Interviewer: The target is an Arm DNA-binding domain-containing protein from Flavobacteriaceae, possibly one domain of a longer chain. Its sequence: MNKHKIRVLFVIALNRIKKNNQAPIYCRITYNKKRKKFSTGIFINPDDWNSKQQIAKPPNKYKNLNTQLSLISQKINEAFLMLQILPNG
The binder is a nanobody, and the starting design reads: EVQLVESGGGLVQPGGSLRLSCAASGVISSLNVMGWFRQAPGKGREFVATHKDLLGTYRTNYADSVKGRFTISRDNAGNSVYLQMNSLRAEDTAVYYCLFMQLGIRGGQILHRYWGQGTQVTVSS

Predicted structure:
């Protein structure tokens, strides 16, 4: 790793909440004090989201959603590493 | 959804110069790498140079064989990358391909990679 670390955080966009009380989850990437948000395409009732623990609760209800978020975070870390270590084709 | 247009190739004598351009159009994120690879006849595609934009932290990398002779740069908008090739040698003869990679969440894909069509550079007396 170089001197700067990537940080990945999921954030709920309450200002975009739908009538069915579903809000979109964005992925916020922070690197070198700069930030960029990406839509995950995933939605959650904000009352079920624990921002400190970065999971949807209860875990048994949201097993698939929490797995998807974990995979997105893993893939983002892998993709960012790829952008840093080029060349590999 | 990203298109790459390459230009600037041609025939040049040893010691000469050429400038390659690659313009990207479409949806561009501020987490991307633009660069150049080349492929000589009968050989694999090899790295030449990259210019990385990591949320405004810029980095360049060069293959050892081109350091000091080639310079990669980007325009202010960051949508075009250039390769200034000086002191060209016969071994630089190849098809040069523009690479564009970016990070973006689209469907199930996070890393997106695009290649240009290639432009021929021929260094011959």
Both chains are numbered sequentially, so nanobody positions follow no antibody scheme. Where on the target does the binder sit?

Designer: Against a mostly nonpolar patch with a basic rim. The target's strands supply C27, I29, Y31 and F38, with K34, R35 and K36 alongside; its helix supplies I76, A79, F80, M82 and L83, with K75 nearby; L86 and P87 lie in the loop beyond. The starting binder meets this with L31 and V33 from CDR1, L54, L55 and T57 from CDR2, and M101, L103, I105, I110 and L111 from CDR3. Nobody has measured binding here: the structures and the effects we discuss all come out of a prediction model.

Interviewer: Trial 1 makes L31M+T57Y+I110M+R113S. Does that tend to improve or spoil predicted binding?

Designer: In the working design, L31 packs against the target's I29, F38 and F80; T57 packs on Y31 and hydrogen-bonds to N32; I110 lies on K75 and I76; R113 has no steady contact. The set tends to spoil predicted binding. M31 keeps only F80, and Y57 touches H4 and Y31 without the bond to N32. M110 adds I72, but the binder's L54 loses L83. The lost contacts probably outweigh the gain, though no single edit can be blamed.

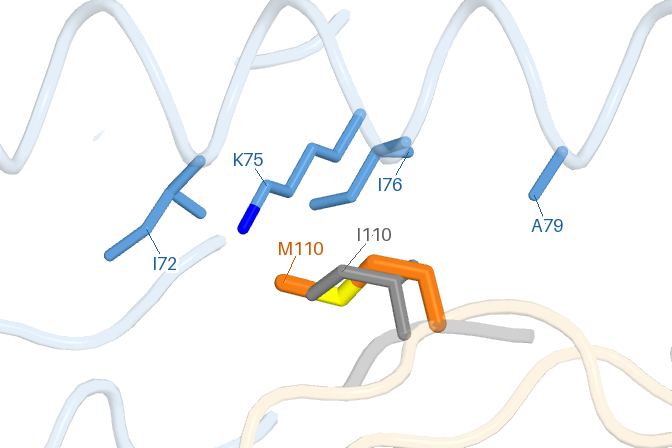
Close-up of I110M near target residues I72, K75, I76 and A79, with the old side chain gray, the new one orange and the target blue. These views use one predicted model apiece and draw its polar contacts as dashes; the text counts only contacts that most of the models share.

Interviewer: So the start remains the working design. What's the predicted outcome of trial 2, L31I+K52G+G104V+R113G?

Designer: K52's side chain hydrogen-bonds to the backbone of the target's Q84, and G104 only grazes F38; L31 and R113 are as before. The prediction is a reduction. I31 keeps I29 and F38 but loses F80, while G52, V104 and G113 have no steady contact. Elsewhere, L54 and M101 let go of L83 and L55 loses R35, while L55 gains I29 and both L103 and I105 reach I76. That reshuffling doesn't show which edit does the harm.

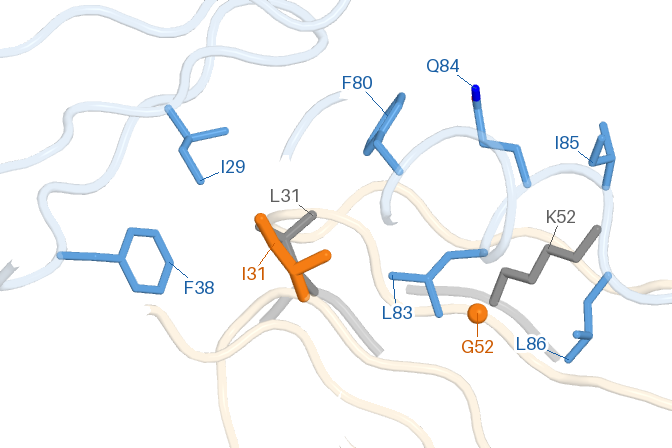
Close-up of L31I and K52G, with target residues I29, F38, F80, L83, Q84, I85 and L86.

Interviewer: Trial 3 puts N32Q+L54D+L55N+L111Y into the same working design. Which way would binding move?

Designer: N32 sits at the edge of the target's L83. L54 packs on Y31, F80 and L83; L55 on Y31, K34, R35 and K36; L111 on A79, M82 and L83. Predicted binding moves downward, and by a lot: the model no longer settles on a credible arrangement, so there are no new contacts to read. My inference is that a charge at 54, among nonpolar neighbors, is costly, but the four edits can't be separated.

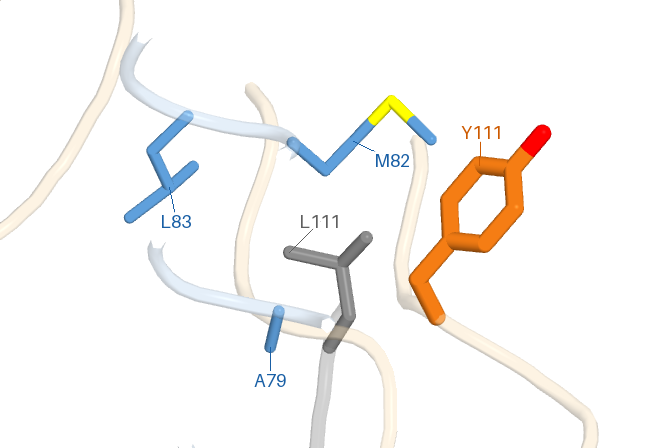
Close-up of L111Y, laid onto the earlier design's pose, with target residues A79, M82 and L83.

Interviewer: Trial 4 is a single edit, K52A. True or false: it costs the binder some predicted binding?

Designer: K52 still has its side-chain hydrogen bond to the backbone of the target's Q84, and alanine can't make one. Even so, false; the model predicts a gain. A52 just grazes L83, while the binder's N61 now hydrogen-bonds to the Q84 backbone, L54 packs on Q84, and F47 moves from P87 to L86. L103 loses F80. N61 probably makes up for the lost lysine bond. K52A is carried forward.

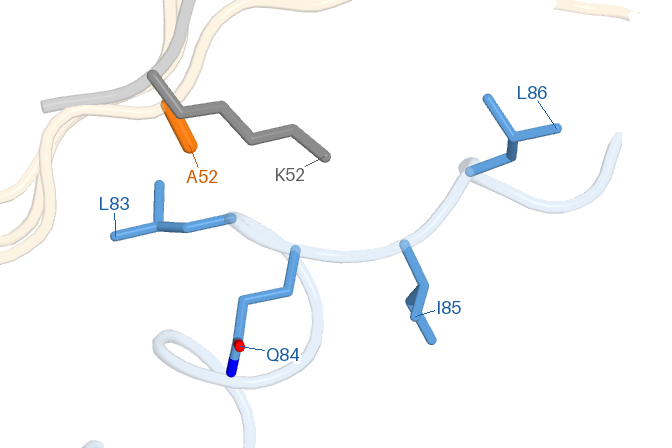
Close-up of K52A, with target residues L83, Q84, I85 and L86.

Interviewer: With A52 in place, would trial 5, L103M+G108P+L111V, be preferred over the working design?

Designer: L103 now packs on the target's I29, F38 and A79, and L111 on A79 and M82. G108 makes a hydrogen bond to K75 through its backbone. No, the working design is predicted to bind better. M103 turns to A79, F80 and L83; V111 keeps its contacts; P108 packs on I29, F38 and I76 but no longer bonds to K75. L31 also loses I29, L55 loses R35 and I105 loses F38. The missing K75 bond may contribute, but it isn't isolated.

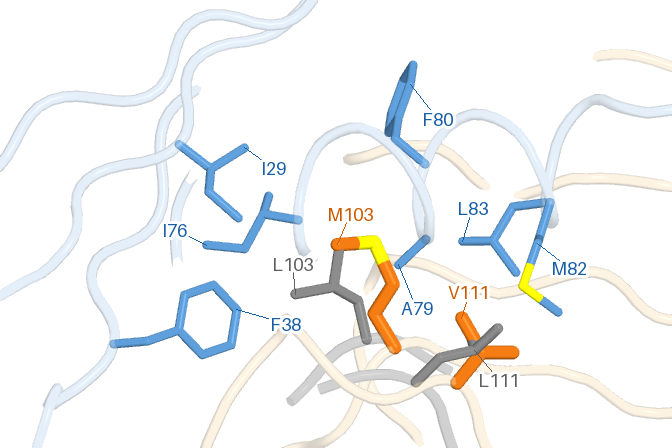
Close-up of L103M and L111V, with target residues I29, F38, I76, A79, F80, M82 and L83.

Interviewer: Trial 6 tests L103I alone. Does it improve or spoil things?

Designer: L103 has the same three partners, I29, F38 and A79 on the target. The edit seems to do neither; predicted binding is about the same. I103 keeps A79 and swaps the other two for F80 and L83. Leucine and isoleucine are equally greasy and similar in size, which plausibly explains the tie. The working design stays as it is.

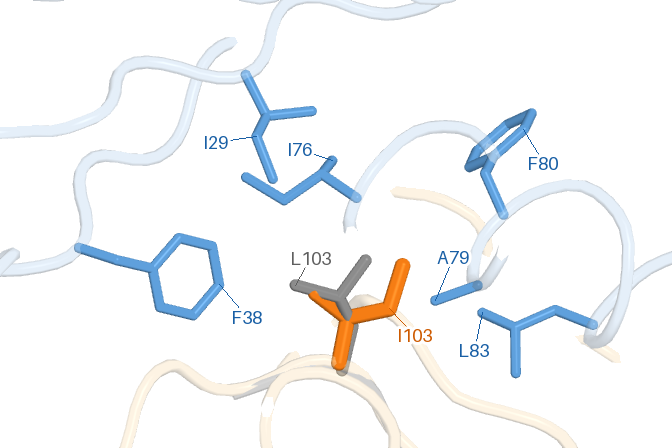
Close-up of L103I, with target residues I29, F38, I76, A79, F80 and L83.

Interviewer: And the predicted outcome of trial 7, S29D+S30R+I105D?

Designer: S29 and S30 both sit at the fringe of the target's K36, and I105 packs on C27 and F38. A reduction is predicted. D29 does form a salt bridge with K36, but R30 has no steady contact, and D105 keeps F38 while losing C27. The binder's L31 and L103 lose F38 and L55 loses K36; I110 gains F38. An acid at 105 probably suits that nonpolar spot poorly, though the three edits came together.

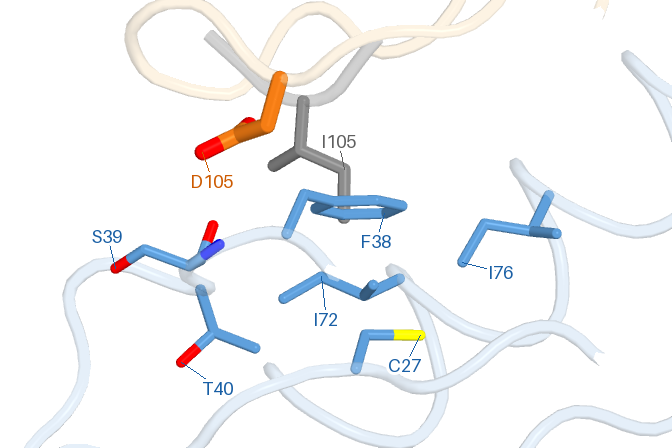
Close-up of I105D, with target residues C27, F38, S39, T40, I72 and I76.

Interviewer: Trial 8 goes for bulk, with L31F+V33W+L55Y, plus M101V. Which direction would binding move?

Designer: L31 packs on the target's I29, F38 and F80, V33 on L83, and L55 on Y31, K34, R35 and K36; M101 lightly meets M82 and L83. Downward, most likely, and the predicted drop is large. The model finds no arrangement it trusts. Three larger aromatic side chains may be too much for surfaces already in close contact, but the set doesn't say which one matters, or whether M101V does.

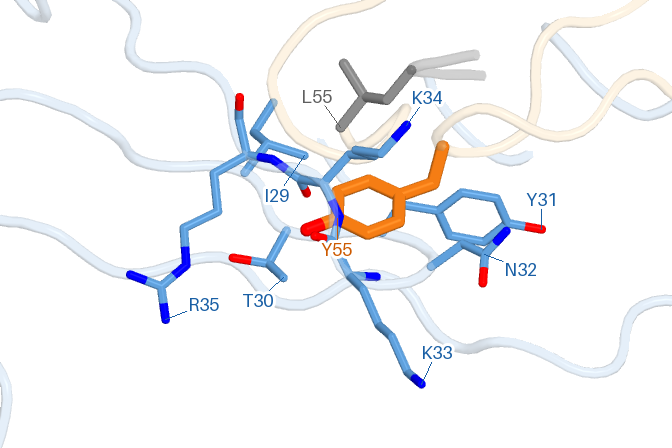
Close-up of L55Y, laid onto the earlier design's pose, with target residues I29, T30, Y31, N32, K33, K34 and R35.

Interviewer: Trial 9 is much gentler, just I110V. True or false: it costs predicted binding?

Designer: I110 packs on the target's K75 and I76, and valine is only slightly smaller. True, and the predicted loss is large; again there is no dependable pose. As a lone edit, the effect belongs to I110V in this particular design. The contacts don't explain why so small a trim does so much.

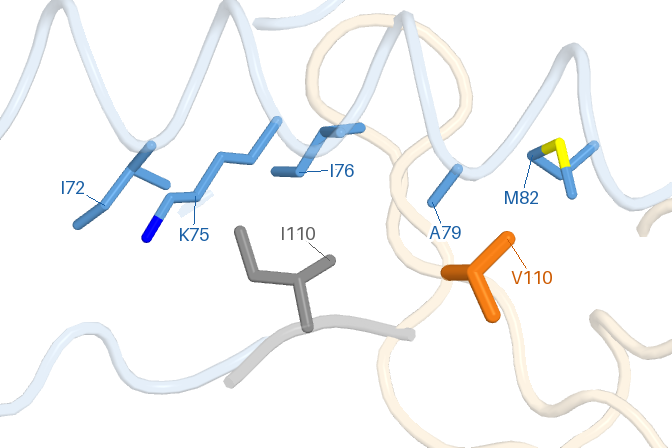
Close-up of I110V, laid onto the earlier design's pose, with target residues I72, K75, I76, A79 and M82.

Interviewer: Trial 10 swaps one basic residue for another, R113K. Would that variant be preferred?

Designer: R113 lies at the margin of the target's M82 and P87. No, the working design is predicted to bind far better. K113 has no steady contact, the whole pose shifts, F47 loses L86 and L111 loses M82. Both side chains are positively charged, so charge doesn't account for it, and contacts this faint don't explain the size of the drop.

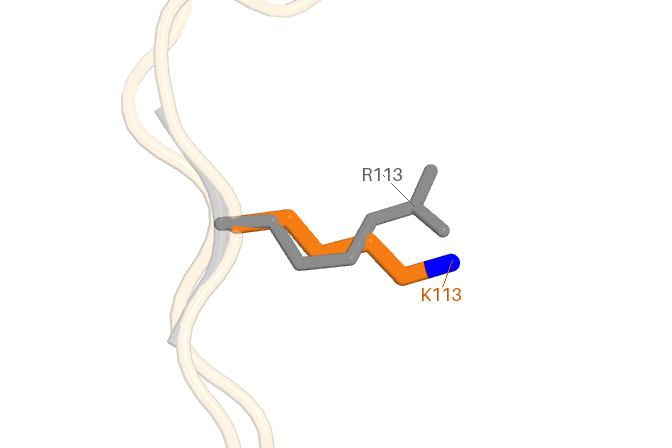
Close-up of R113K, with the old binder laid onto the new pose and no target residue near enough to be drawn.

Interviewer: Trial 11 combines A52T+G104P+I105S. Improve or spoil?

Designer: A52 lightly meets the target's L83, G104 does the same with F38, and I105 packs on C27 and F38. The set tends to spoil predicted binding, by a large margin. T52 gains a side-chain hydrogen bond to the backbone of L83 and packs there, and Q109 reaches I72 and K75. But P104 has no steady contact, S105 only skims K36 and F38, L31 loses I29 and F38, and L55 loses R35. A small polar serine likely fills the nonpolar spot poorly, but its share of the loss is unknown.

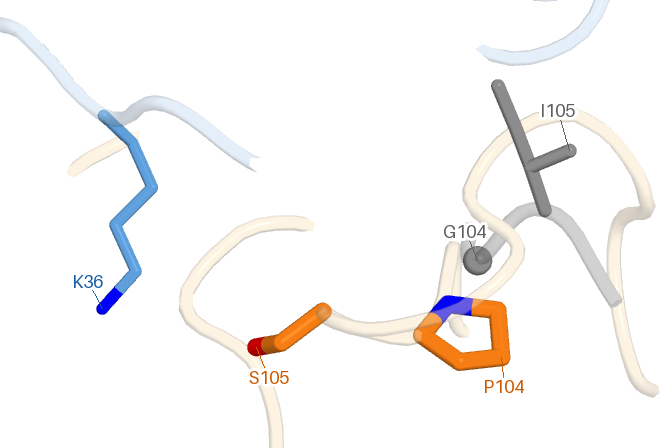
Close-up of I105S and G104P, with the old binder laid onto the new pose and target residue K36.

Interviewer: Trial 12 brings back two edits seen earlier, in L31I+V33L+I110V+H112F. What's the predicted outcome?

Designer: L31 packs on the target's I29, F38 and F80, V33 on L83, and I110 on K75 and I76; H112 has no steady contact. An improvement is predicted. I31, L33 and V110 all keep their predecessors' partners, and F112 still touches nothing steadily. I105 gains T40 and I72, while L55 loses K36 and L103 loses A79. The extra reach of I105 may help, but none of the four edits can claim the credit. I110V evidently depends on its surroundings. All four join the working design.

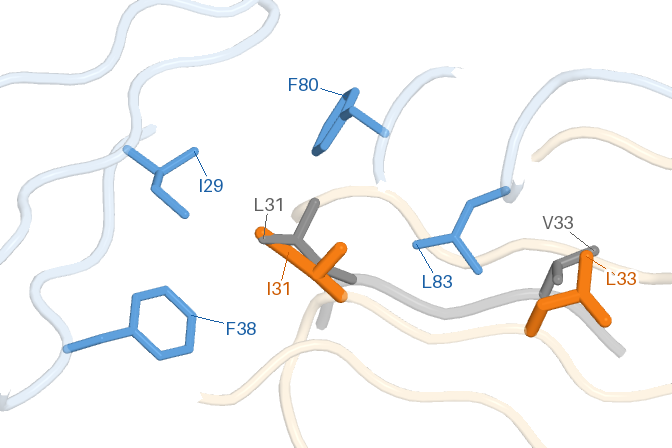
Close-up of L31I and V33L, with target residues I29, F38, F80 and L83.

Interviewer: On that new background, which way does trial 13, R59Y, move binding?

Designer: R59 packs on the target's Q84 and hydrogen-bonds to both its side chain and its backbone. Probably nowhere; the prediction stays flat. Y59 still packs on Q84 and hydrogen-bonds to Y31 instead. One polar link seems to stand in for the others. The edit isn't kept.

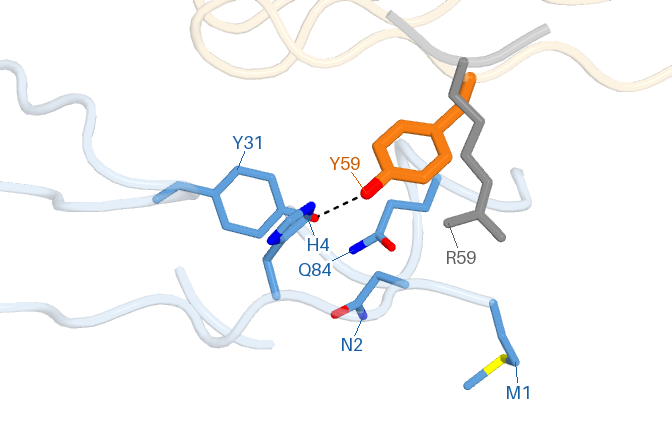
Close-up of R59Y, with target residues M1, N2, H4, Y31 and Q84.

Interviewer: Trial 14 is D53N. True or false: it costs predicted binding?

Designer: D53 has no steady contact with the target. False; predicted binding is retained, about level with the working design. N53 touches nothing steadily either, though R59 loses its hydrogen bond to the Q84 side chain. Removing a charge that meets no partner plausibly matters little. The design stays unchanged.

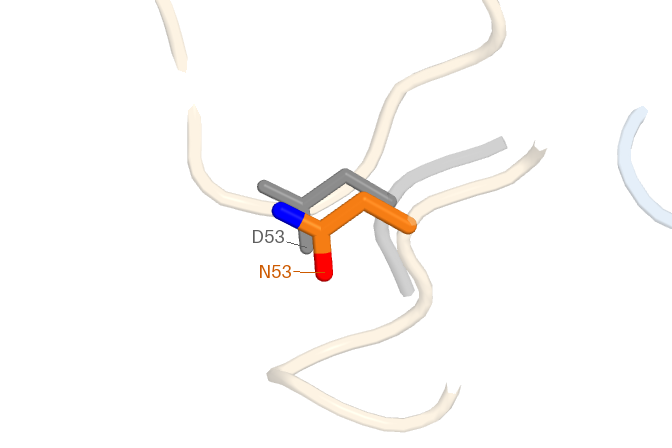
Close-up of D53N, with no target residue near enough to be drawn.

Interviewer: Trial 15 repeats that edit in company, D53N+Q109K+R113K. Is it preferred?

Designer: D53 and Q109 lack steady contacts, and R113 only skirts the target's M82. Neither design is predicted to bind better. N53, K109 and K113 all lack steady contacts, which fits the flat result. R113K is evidently tolerated in this set, unlike in trial 10. Nothing is carried forward.

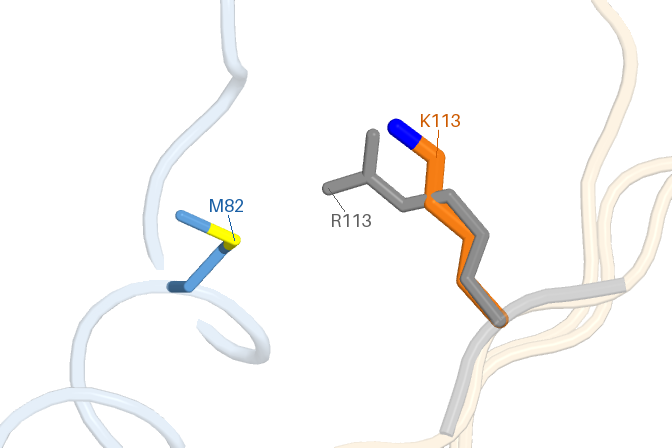
Close-up of R113K, with target residue M82.

Interviewer: Trial 16 returns to position 55, with S29Y+L55Y+G108A. Improve or spoil?

Designer: S29 brushes the target's F38, L55 packs on K34, and G108's backbone hydrogen-bonds to K75. The set tends to spoil predicted binding, and badly. The pose shifts: Y29 has no steady contact, Y55 ends up at the edge of S70, and A108 packs on V8 instead of bonding to K75. I31 loses I29 and F38, and T57 loses Y31. The larger tyrosine at 55 may fit poorly, but again it didn't come alone.

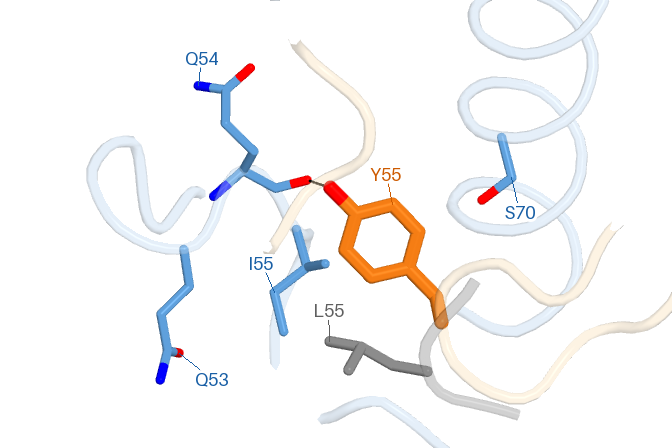
Close-up of L55Y, with the old binder laid onto the new pose and target residues Q53, Q54, I55 and S70.

Interviewer: What's the predicted outcome of trial 17, G104L+G107N+R113K?

Designer: G104 just reaches the target's F38, G107 has no steady contact, and R113 is still at the fringe of M82. An improvement is predicted. L104 stays at the edge of F38, N107 touches nothing steadily, and K113 now grazes G89. L103 and I105 actually lose F38. The contacts don't explain the gain, and it can't be divided among the edits. All three enter the working design.

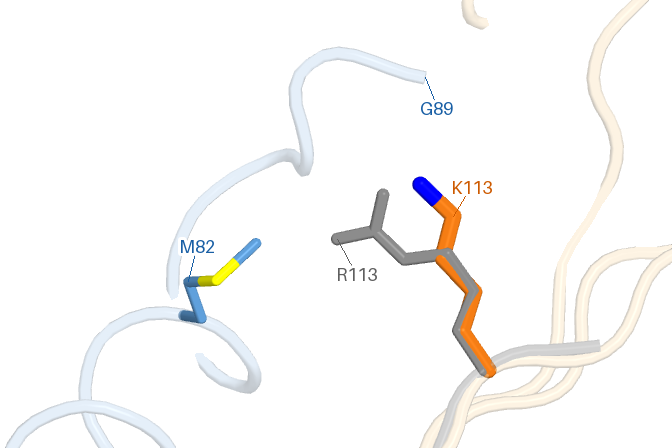
Close-up of R113K, with target residues M82 and G89.

Interviewer: Next is trial 18, L33M+L54Y+T57E+I105P. Which direction?

Designer: L33 packs on the target's L83; L54 on Y31, F80, L83 and Q84; T57 on Y31, with a hydrogen bond to N32; and I105 on C27, T40, I72 and I76. Downward, most likely. M33 only grazes L83 and L86, Y54 loses L83, and P105 swaps T40 and I72 for F38. E57 keeps its contacts and adds a salt bridge with K34. L55 and L103 trade I29 for other neighbors. The new salt bridge apparently doesn't make up for the weaker nonpolar contacts, though the edits can't be told apart.

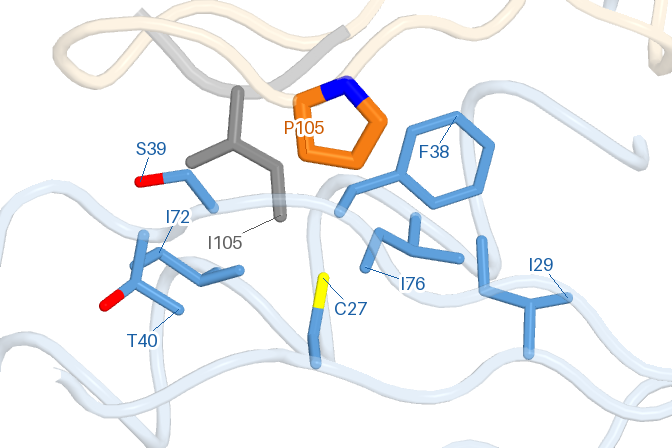
Close-up of I105P, with target residues C27, I29, F38, S39, T40, I72 and I76.

Interviewer: And trial 19, L55I. True or false: it costs predicted binding?

Designer: L55 packs on the target's I29, K34 and R35. False; predicted binding is retained, with no real change. I55 keeps I29 and K34 and trades R35 for K36, while the binder's G56 adds a backbone hydrogen bond to K34. A greasy side chain of similar size seems to serve equally well. It isn't adopted.

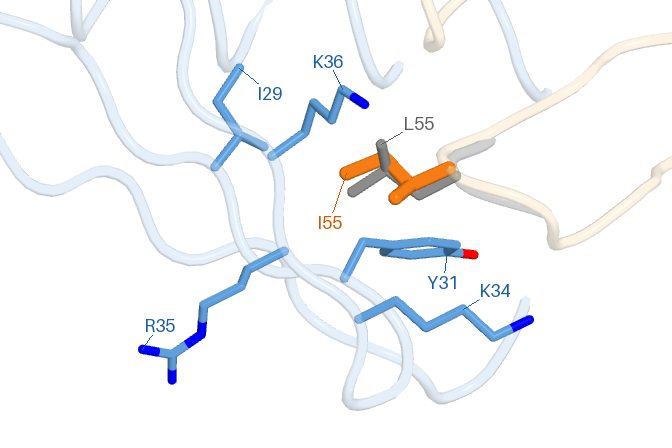
Close-up of L55I, with target residues I29, Y31, K34, R35 and K36.

Interviewer: Which design comes out on top?

Designer: The one from trial 17, which is predicted to bind far better than the start, in a pose the model is confident about. Its sequence: EVQLVESGGGLVQPGGSLRLSCAASGVISSINLMGWFRQAPGKGREFVATHADLLGTYRTNYADSVKGRFTISRDNAGNSVYLQMNSLRAEDTAVYYCLFMQLLIRNGQVLFKYWGQGTQVTVSS

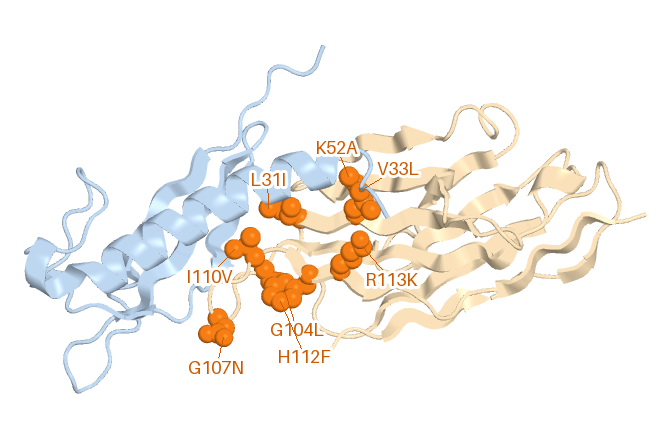
The whole final complex, with the target pale blue, the binder pale orange and the side chains that differ from the start shown as orange spheres.

Interviewer: So what does this target want from a binder?

Designer: The predictions favor greasy, well-fitted side chains across the middle. I31 covers the target's I29, F38 and F80; L33 and L54 reach L83; L103, I105 and V110 line up along I76, and L111 covers A79, M82 and L83. At 103 and 55, leucine and isoleucine are interchangeable on the evidence of single edits. At 105, aspartate, serine and proline all appear in losing sets, so isoleucine is the safer choice, though none was tried alone. The same caution applies to tyrosine at 55, in two badly losing sets, and to aspartate or tyrosine at 54.

Polar contacts belong at the edges. T57 bonds to N32, and G108's backbone bonds to K75; both sets that change G108 lose that bond and do worse. An added salt bridge to K36 or K34 rescues neither set that has one. At 52, alanine beats lysine by itself, while glycine and threonine appear only in losing sets.

Interviewer: And the least certain lessons?

Designer: Positions 110 and 113. Valine at 110 and lysine at 113 each look very damaging alone in one background, yet both sit in the final design. The predictions therefore favor retesting such edits whenever the surroundings change, and trying them singly before giving any of them credit.